# Side-chain substitutions in a minibinder against a DinB-like protein

The target is a DinB-like domain-containing protein from Planctomycetota. Its site is a mostly helical surface, with aromatic, histidine and basic side chains beside a strand and loop.

Target sequence: MAGMSTYTAQIAAYEAGAAILQHAVSGLSSEQLNARVAPGMWSIQEVMVHLLDSDLASTHRMRRIVAEELPLLIAYDEDAFIAKLPACQLDLAGALELFAVNRRFTAQWLRTLSDDAFAREGIHTQRGKVSLLFIVEAYSRHVDHHMKFVDGKRAALLGR

Starting binder, 63 residues: MTEEERREAIREDIREYFKYYKLLDAAESPVTEEEAEVIREDLPDDYEVIKKNGQWKARPKEQ

Structure prediction before any mutation:
Amino acid sequence: MAGMSTYTAQIAAYEAGAAILQHAVSGLSSEQLNARVAPGMWSIQEVMVHLLDSDLASTHRMRRIVAEELPLLIAYDEDAFIAKLPACQLDLAGALELFAVNRRFTAQWLRTLSDDAFAREGIHTQRGKVSLLFIVEAYSRHVDHHMKFVDGKRAALLGR
Amino acid sequence: MTEEERREAIREDIREYFKYYKLLDAAESPVTEEEAEVIREDLPDDYEVIKKNGQWKARPKEQ
């Protein structure tokens, strides 16, 4: 189709993640959302906040990859974020709204890019060289991956 | 779907996720118990599986 990116499907899959998160938290109380079922296992609220933090980092990286030449993309320590930035008192509805708006804005922006932009790269301090497309695809899978564990937590909490 | 088709789908899902290793996860990633079993039986040369604090985790083997 005239005017459509080659990567329309990848962008749509990326954008769809916001609705998945909203569904994942439905019907749960704040106590249920913040329950850790075992030491070392994140609560549902911690997973949601992690997904937000990870997305905010990734969308800034995407912007830099297009705007700069081979930028250095500094990794962050997700365990330190959860340990030092406790999720239990945060506004979960606000976090999910920010995630959704950020995904929607970023998807709209990605649709404005020429196909060549998706081949542009940055250097991630842990992964090495990554393209814009690689990051878009990674963050679509990141949501799906975490949902496997959220679904299990939901079943346990609601079945009690 | 047949049992083998489901198992192949799980193997492919594992491979697809670990394409993003070190971008998404620095050391190891949580996996379900079913995924851990599939890795251990079907993909032992490609991935390591460990259990930490009741949670199954996996990572690609180093070259």
């Amino acid at each position: 189709m005239a005017g459509m990116s080659t990567y329309t499907a990848q962008i749509a899959a990326y954008e769809a993640g916001a609705a998945i998160l909203q569904h994942a938290v439905s019907g749960l109380s704040s106590e249920q959302l913040n329950a850790r079922v075992a030491p070392g296992m994140w609560s549902i609220q911690e997973v949601m906040v992690h997904l937000l933090d990870s997305d905010l980092a990734s969308t800034h990286r995407m912007r830099r990859i297009v705007a700069e030449e081979l930028p250095l993309l500094i990794a962050y320590d997700e365990d330190a974020f959860i340990a030092k930035l406790p999720a239990c008192q945060l506004d979960l509805a606000g976090a999910l709204e920010l995630f959704a708006v950020n995904r929607r804005f970023t998807a709209q922006w990605l649709r404005t890019l020429s196909d060549d932009a998706f081949a542009r790269e940055g250097i991630h301090t842990q992964r090495g060289k990554v393209s814009l497309l690689f990051i878009v695809e990674a963050y679509s899978r990141h949501v799906d991956h975490h949902m496997k564990f959220v679904d299990g937590k939901r079943a346990a909490l609601l079945g009690r | 779907m047949t049992e083998e088709e489901r198992r192949e789908a799980i193997r492919e899902d594992i491979r697809e996720y670990f394409k993003y290793y070190k971008l998404l996860d620095a050391a190891e990633s949580p996996v379900t118990e079913e995924e851990a079993e599939v890795i251990r039986e079907d993909l032992p040369d490609d991935y390591e599986v460990i259990k930490k604090n009741g949670q199954w985790k996996a990572r690609p083997k180093e070259q």

The binder meets the site mainly through its first helix and the following loop. All structures are predicted, and every outcome comes from comparing modelled interfaces rather than from measurement. Each mutant is built on, and compared with, the current lead, initially the starting binder.

## K19E and Y20K

Binder K19 makes a backbone hydrogen bond to target R127, while Y20 lies against target F134, E137, A138 and R141. Predicted binding is greatly reduced, and the model finds no reliable placement. Losing the broad aromatic ring is a plausible cause, although the charge reversal may contribute.

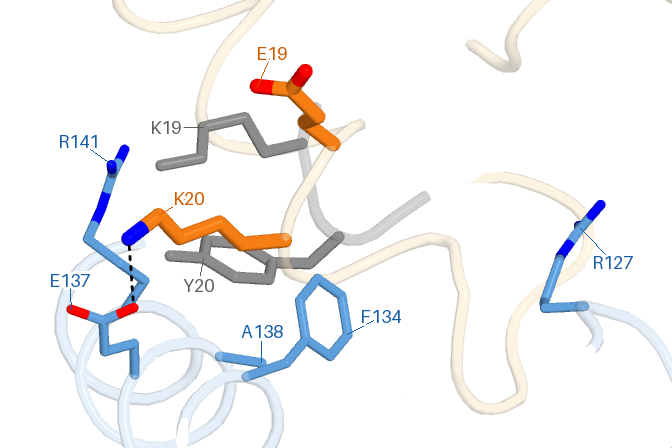
Y20K and K19E near target R127, F134, E137, A138 and R141, with old side chains gray, new ones orange and target residues blue. Throughout, dashed lines are the polar contacts of just the one model drawn; a bond that most other predictions lack is treated as absent in the text.

## Y17F and Y20F

Binder Y17 rests on target R141 and H145, and Y20 covers the patch around target F134. Removing both hydroxyls gives a poorer predicted binder. F20 keeps its packing partners, but F17 loses R141. One or both hydroxyls may help seat the helix.

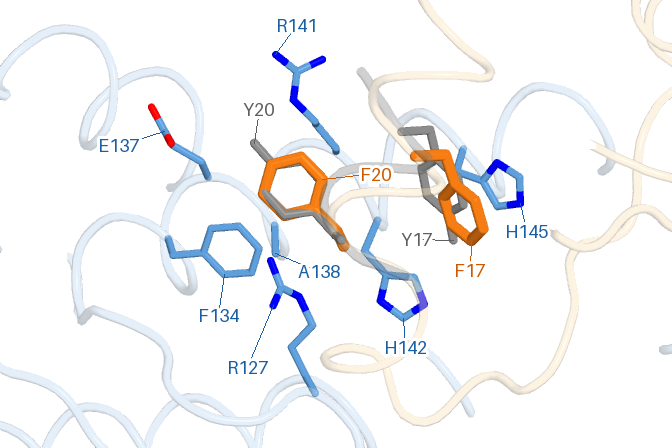
Y20F and Y17F with target F134, E137, A138, R141 and H145.

## P30V and T32E

Both loop residues touch target F149, and P30 also hydrogen-bonds through its backbone to target H145. Predicted affinity decreases sharply, leaving the binding mode uncertain. The loop may miss proline's rigidity, or a carboxylate at 32 may sit badly against the aromatic ring.

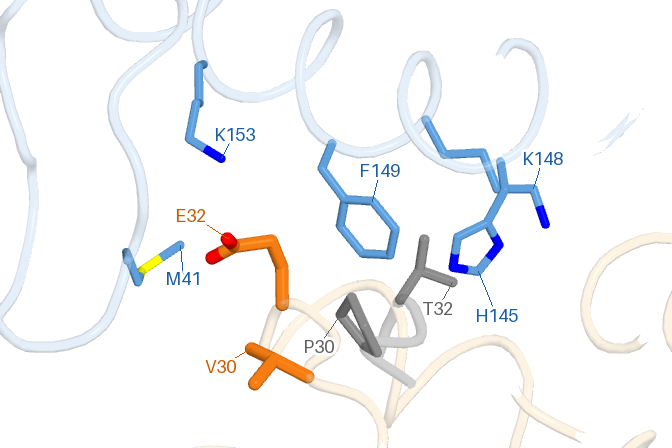
P30V and T32E laid onto the earlier pose, near target H145 and F149.

## Y21E and K22S

Binder Y21 makes a backbone hydrogen bond to target R127, and K22 lies along target Q126 and R127. The mutant comes out far behind in the prediction, without a trustworthy pose. Glutamate and serine both offer less nonpolar surface, which could loosen the helix's end.

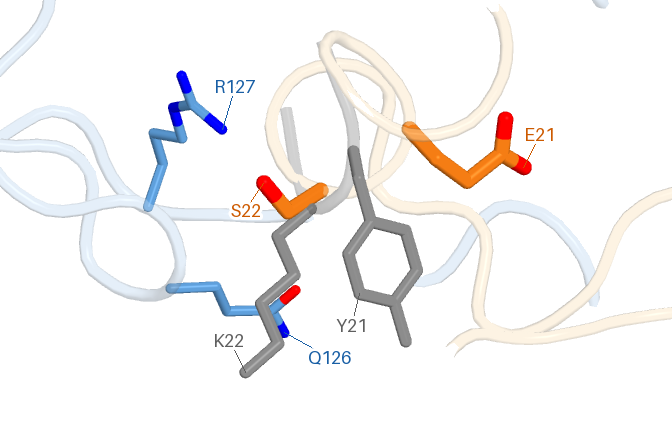
K22S and Y21E beside target Q126 and R127.

## E16P and K22R

Binder E16 forms a salt bridge with target R141, while K22 contacts target Q126 and R127. Predicted binding is much weaker, and no dependable complex emerges. Proline is the likelier culprit, since it removes the charge and disrupts helical hydrogen bonding, but arginine is not tested alone.

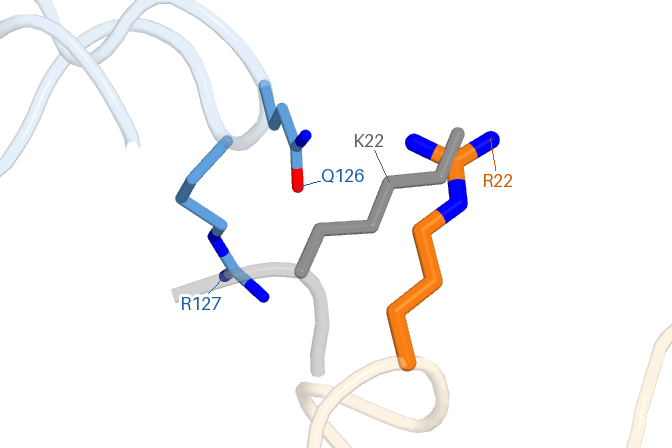
K22R laid onto the earlier pose, beside target Q126 and R127.

## K22A and P30I

These substitutions replace the lysine against target Q126 and R127 and the proline against target H145 and F149. The result is a much poorer predicted binder. Both new residues keep those partners, and elsewhere some contacts are lost and others gained, so contacts do not explain the drop.

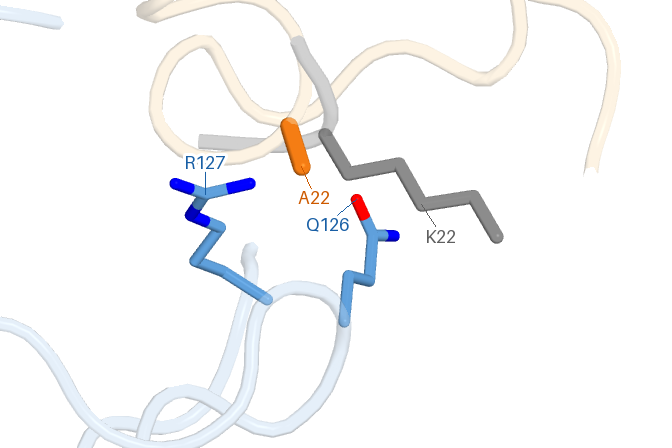
K22A next to target Q126 and R127.

## L23N and L24F

Binder L23 nestles among target H124, R127, F134, I135 and Y139, with L24 against target A138, Y139 and H142. Predicted affinity decreases steeply, and the binder cannot be placed with confidence. A polar amide probably suits this largely nonpolar patch poorly, and phenylalanine may crowd it.

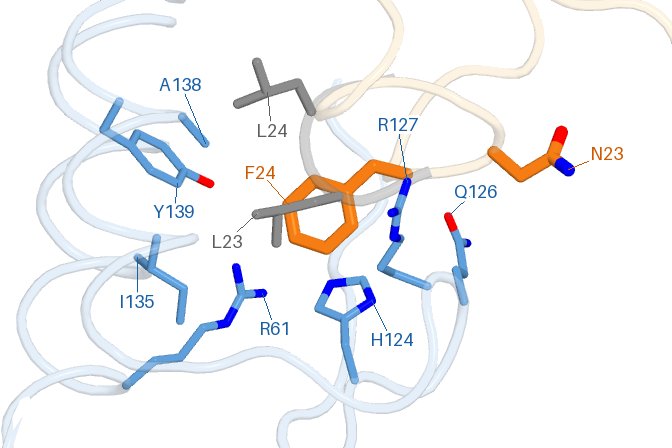
L24F and L23N laid onto the earlier pose, near target H124, R127, I135, A138 and Y139.

## Y17F and L24D

Binder Y17 contacts target R141 and H145, while L24 sits on target A138, Y139 and H142. Predicted binding is reduced. D24 forms a salt bridge with target R61 and hydrogen bonds to Y76, H124, Q126 and Y139, while F17 again loses R141. The polar contacts may not repay the cost of stripping water from a carboxylate, though Y17F could also account for the decline.

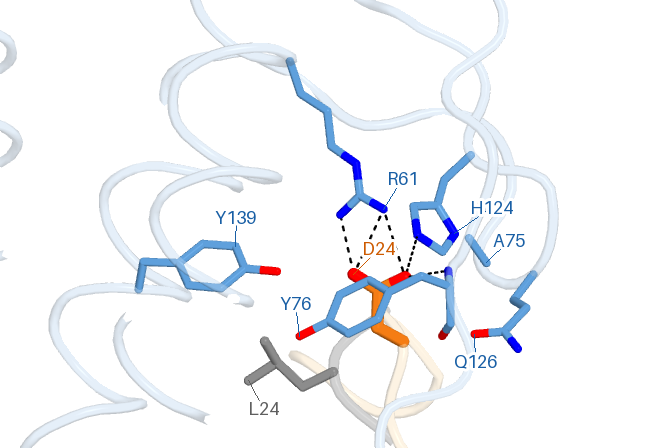
L24D with target R61, Y76, H124, Q126 and Y139, the old binder laid onto the new pose.

## L23V and P30E

Binder L23 occupies the patch around target H124, F134 and I135, and P30 meets target H145 and F149. Predicted binding is improved, and this mutant becomes the current lead.

V23 keeps H124, R127 and F134, trading I135 and Y139 for V130, while E30 still touches F149. Binder Y20 gains a hydrogen bond to target E137, and binder D25 exchanges an unfavorable proximity to target E78 for a salt bridge with R61. The smaller valine may let the helix settle differently, but neither substitution is isolated. That bridge also appears in Y17F/Y20F and K22A/P30I, so it is not sufficient.

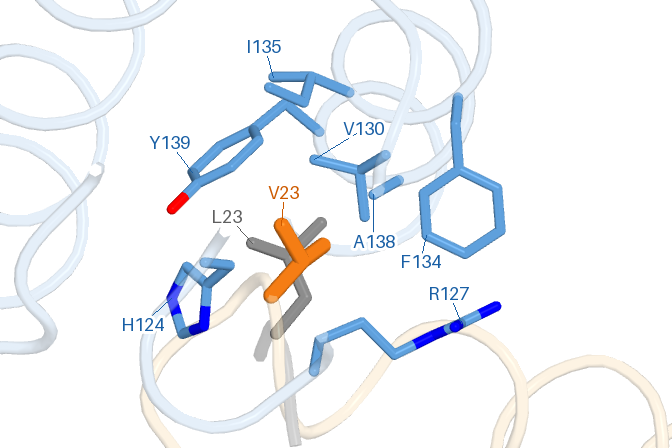
L23V among target H124, R127, V130, F134, I135 and Y139.

## Y21F and L24F

In the current lead, Y21 has no persistent target contact, and L24 touches target A138, Y139 and H142. The mutant falls far behind in the prediction, with no credible docking arrangement. Crowding at 24 is possible, as is a structural role for the Y21 hydroxyl.

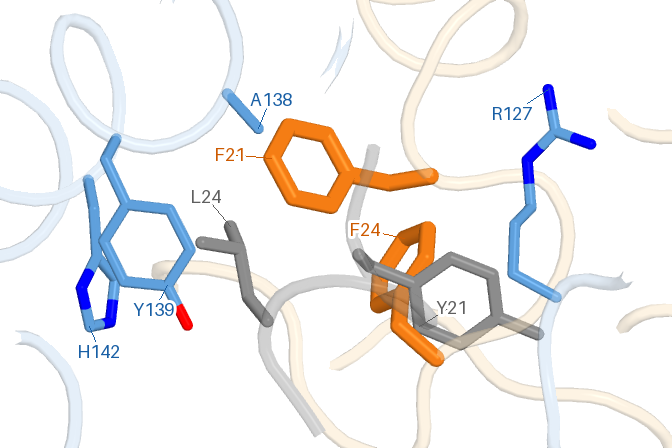
L24F and Y21F laid onto the earlier pose, near target R127, A138, Y139 and H142.

## Y21F and A27P

Neither binder residue consistently touches the target. Predicted binding is weaker. The binder shifts, bringing F21 against target R127, A138, Y139 and H142, and P27 against target M41 and F149. The salt bridge from binder E16 to target R141 disappears, suggesting that the new packing comes at the expense of existing anchors.

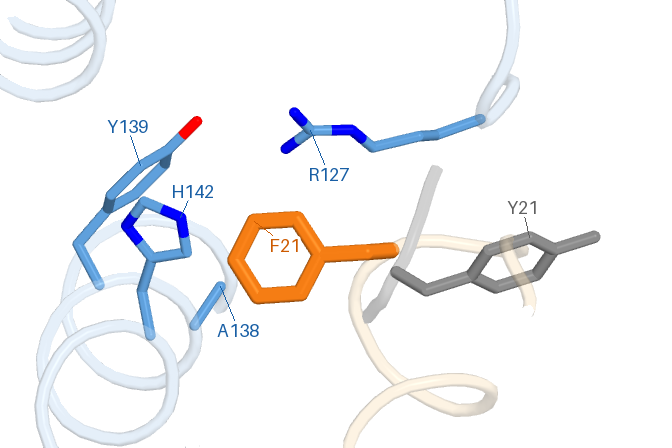
Y21F with target R127, A138, Y139 and H142.

## A26Y and E30Q

Binder A26 only grazes target E78, and E30 rests on target F149. Predicted binding is essentially unchanged, so the current lead stays. Y26 hydrogen-bonds to target H50, H142 and H146, and Q30 retains F149. Binder Y17 and V23 lose contact with target R141 and R127 respectively, which may offset the gains.

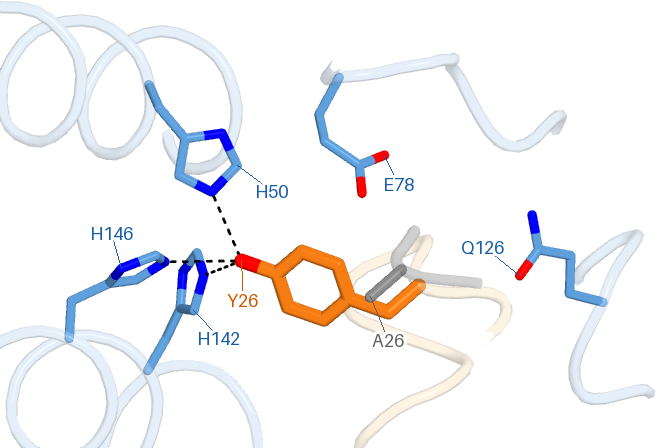
A26Y near target H50, E78, H142 and H146.

## V23Q and E30K

Binder V23 contacts target H124, R127, V130 and F134, while E30 lies on target F149. Predicted affinity decreases greatly, and the pose is unresolved. As with asparagine earlier, a polar amide at 23 may be the problem. Lysine could also be repelled by nearby target K148.

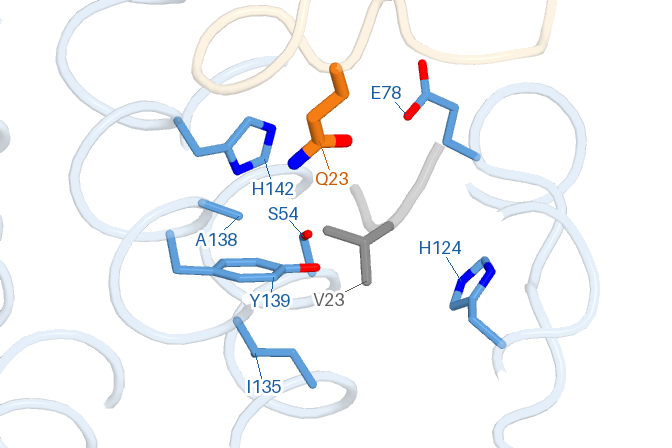
V23Q laid onto the earlier pose, near target H124, I135, A138 and Y139.

## L24R and E30Q

Binder L24 covers target A138, Y139 and H142, and E30 adjoins target F149. This is a far poorer predicted binder, lacking a convincing pose. Since E30Q is tolerated alongside A26Y, suspicion falls on the long, charged arginine in leucine's place.

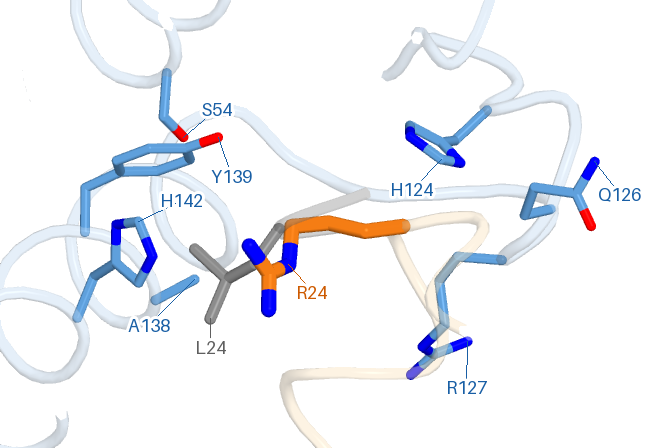
L24R laid onto the earlier pose, near target A138, Y139 and H142.

## S29V and E37Q

Binder S29 hydrogen-bonds to target H145, while E37, in the second helix, makes no lasting target contact. Predicted binding is much stronger, and both substitutions join the current lead. V29 merely brushes H145 and Q37 stays off the interface, so contacts do not explain the gain. Valine might restrict the loop, or removing a charge might help the binder's fold.

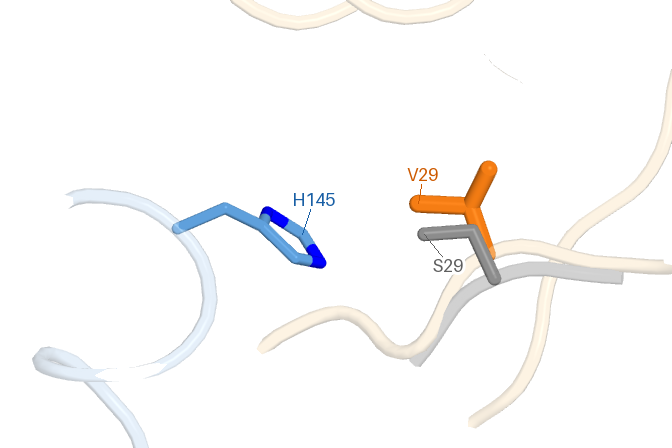
S29V beside target H145.

## Y21F and L24F with V29 and Q37

The same pair now goes into the updated lead, where Y21 is off the interface and L24 meets target A138, Y139 and H142. Predicted binding is reduced, though less severely than before. F24 keeps leucine's partners and F21 gains none, but binder V23 loses target H124 and V130, and Y20 loses its hydrogen bond to target E137. The larger ring may be displacing its neighbors.

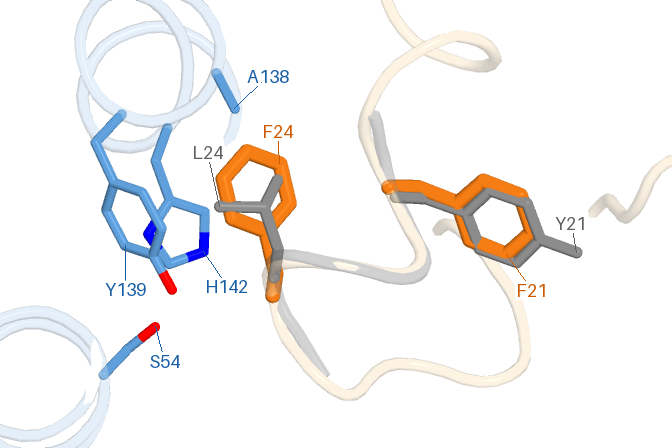
L24F and Y21F near target S54, A138, Y139 and H142.

## What this target wants

The best design carries L23V, S29V, P30E and E37Q. It comes out far ahead of the start in the prediction, with a confidently modelled interface.

Its sequence: MTEEERREAIREDIREYFKYYKVLDAAEVEVTEEEAQVIREDLPDDYEVIKKNGQWKARPKEQ

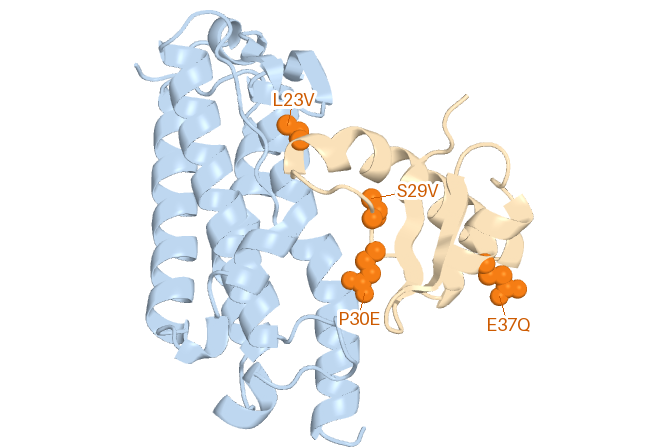
The final complex, with the target pale blue, the binder pale orange and side chains that differ from the start as orange spheres.

Because substitutions come in pairs, individual preferences remain inferences. The predictions favor a helix with an acid at 16 for target R141, tyrosine at 17 against R141 and H145, and tyrosine at 20 against F134 and E137. They favor retaining Y21 and K22, followed by compact aliphatic residues: valine at 23 against target V130 and F134, and leucine at 24 against A138, Y139 and H142.

Beyond the helix, the favored design pairs binder D25 with target R61 and binder E35 with target K148. Binder E30 and T32 rest on target F149, and V29 and Q37 are best kept together.

The predictions argue against proline at 16, polar amides at 23, charge or extra bulk at 24, and valine, isoleucine or lysine at 30. Added contacts alone do not ensure stronger predicted binding, particularly when existing ones are lost in exchange.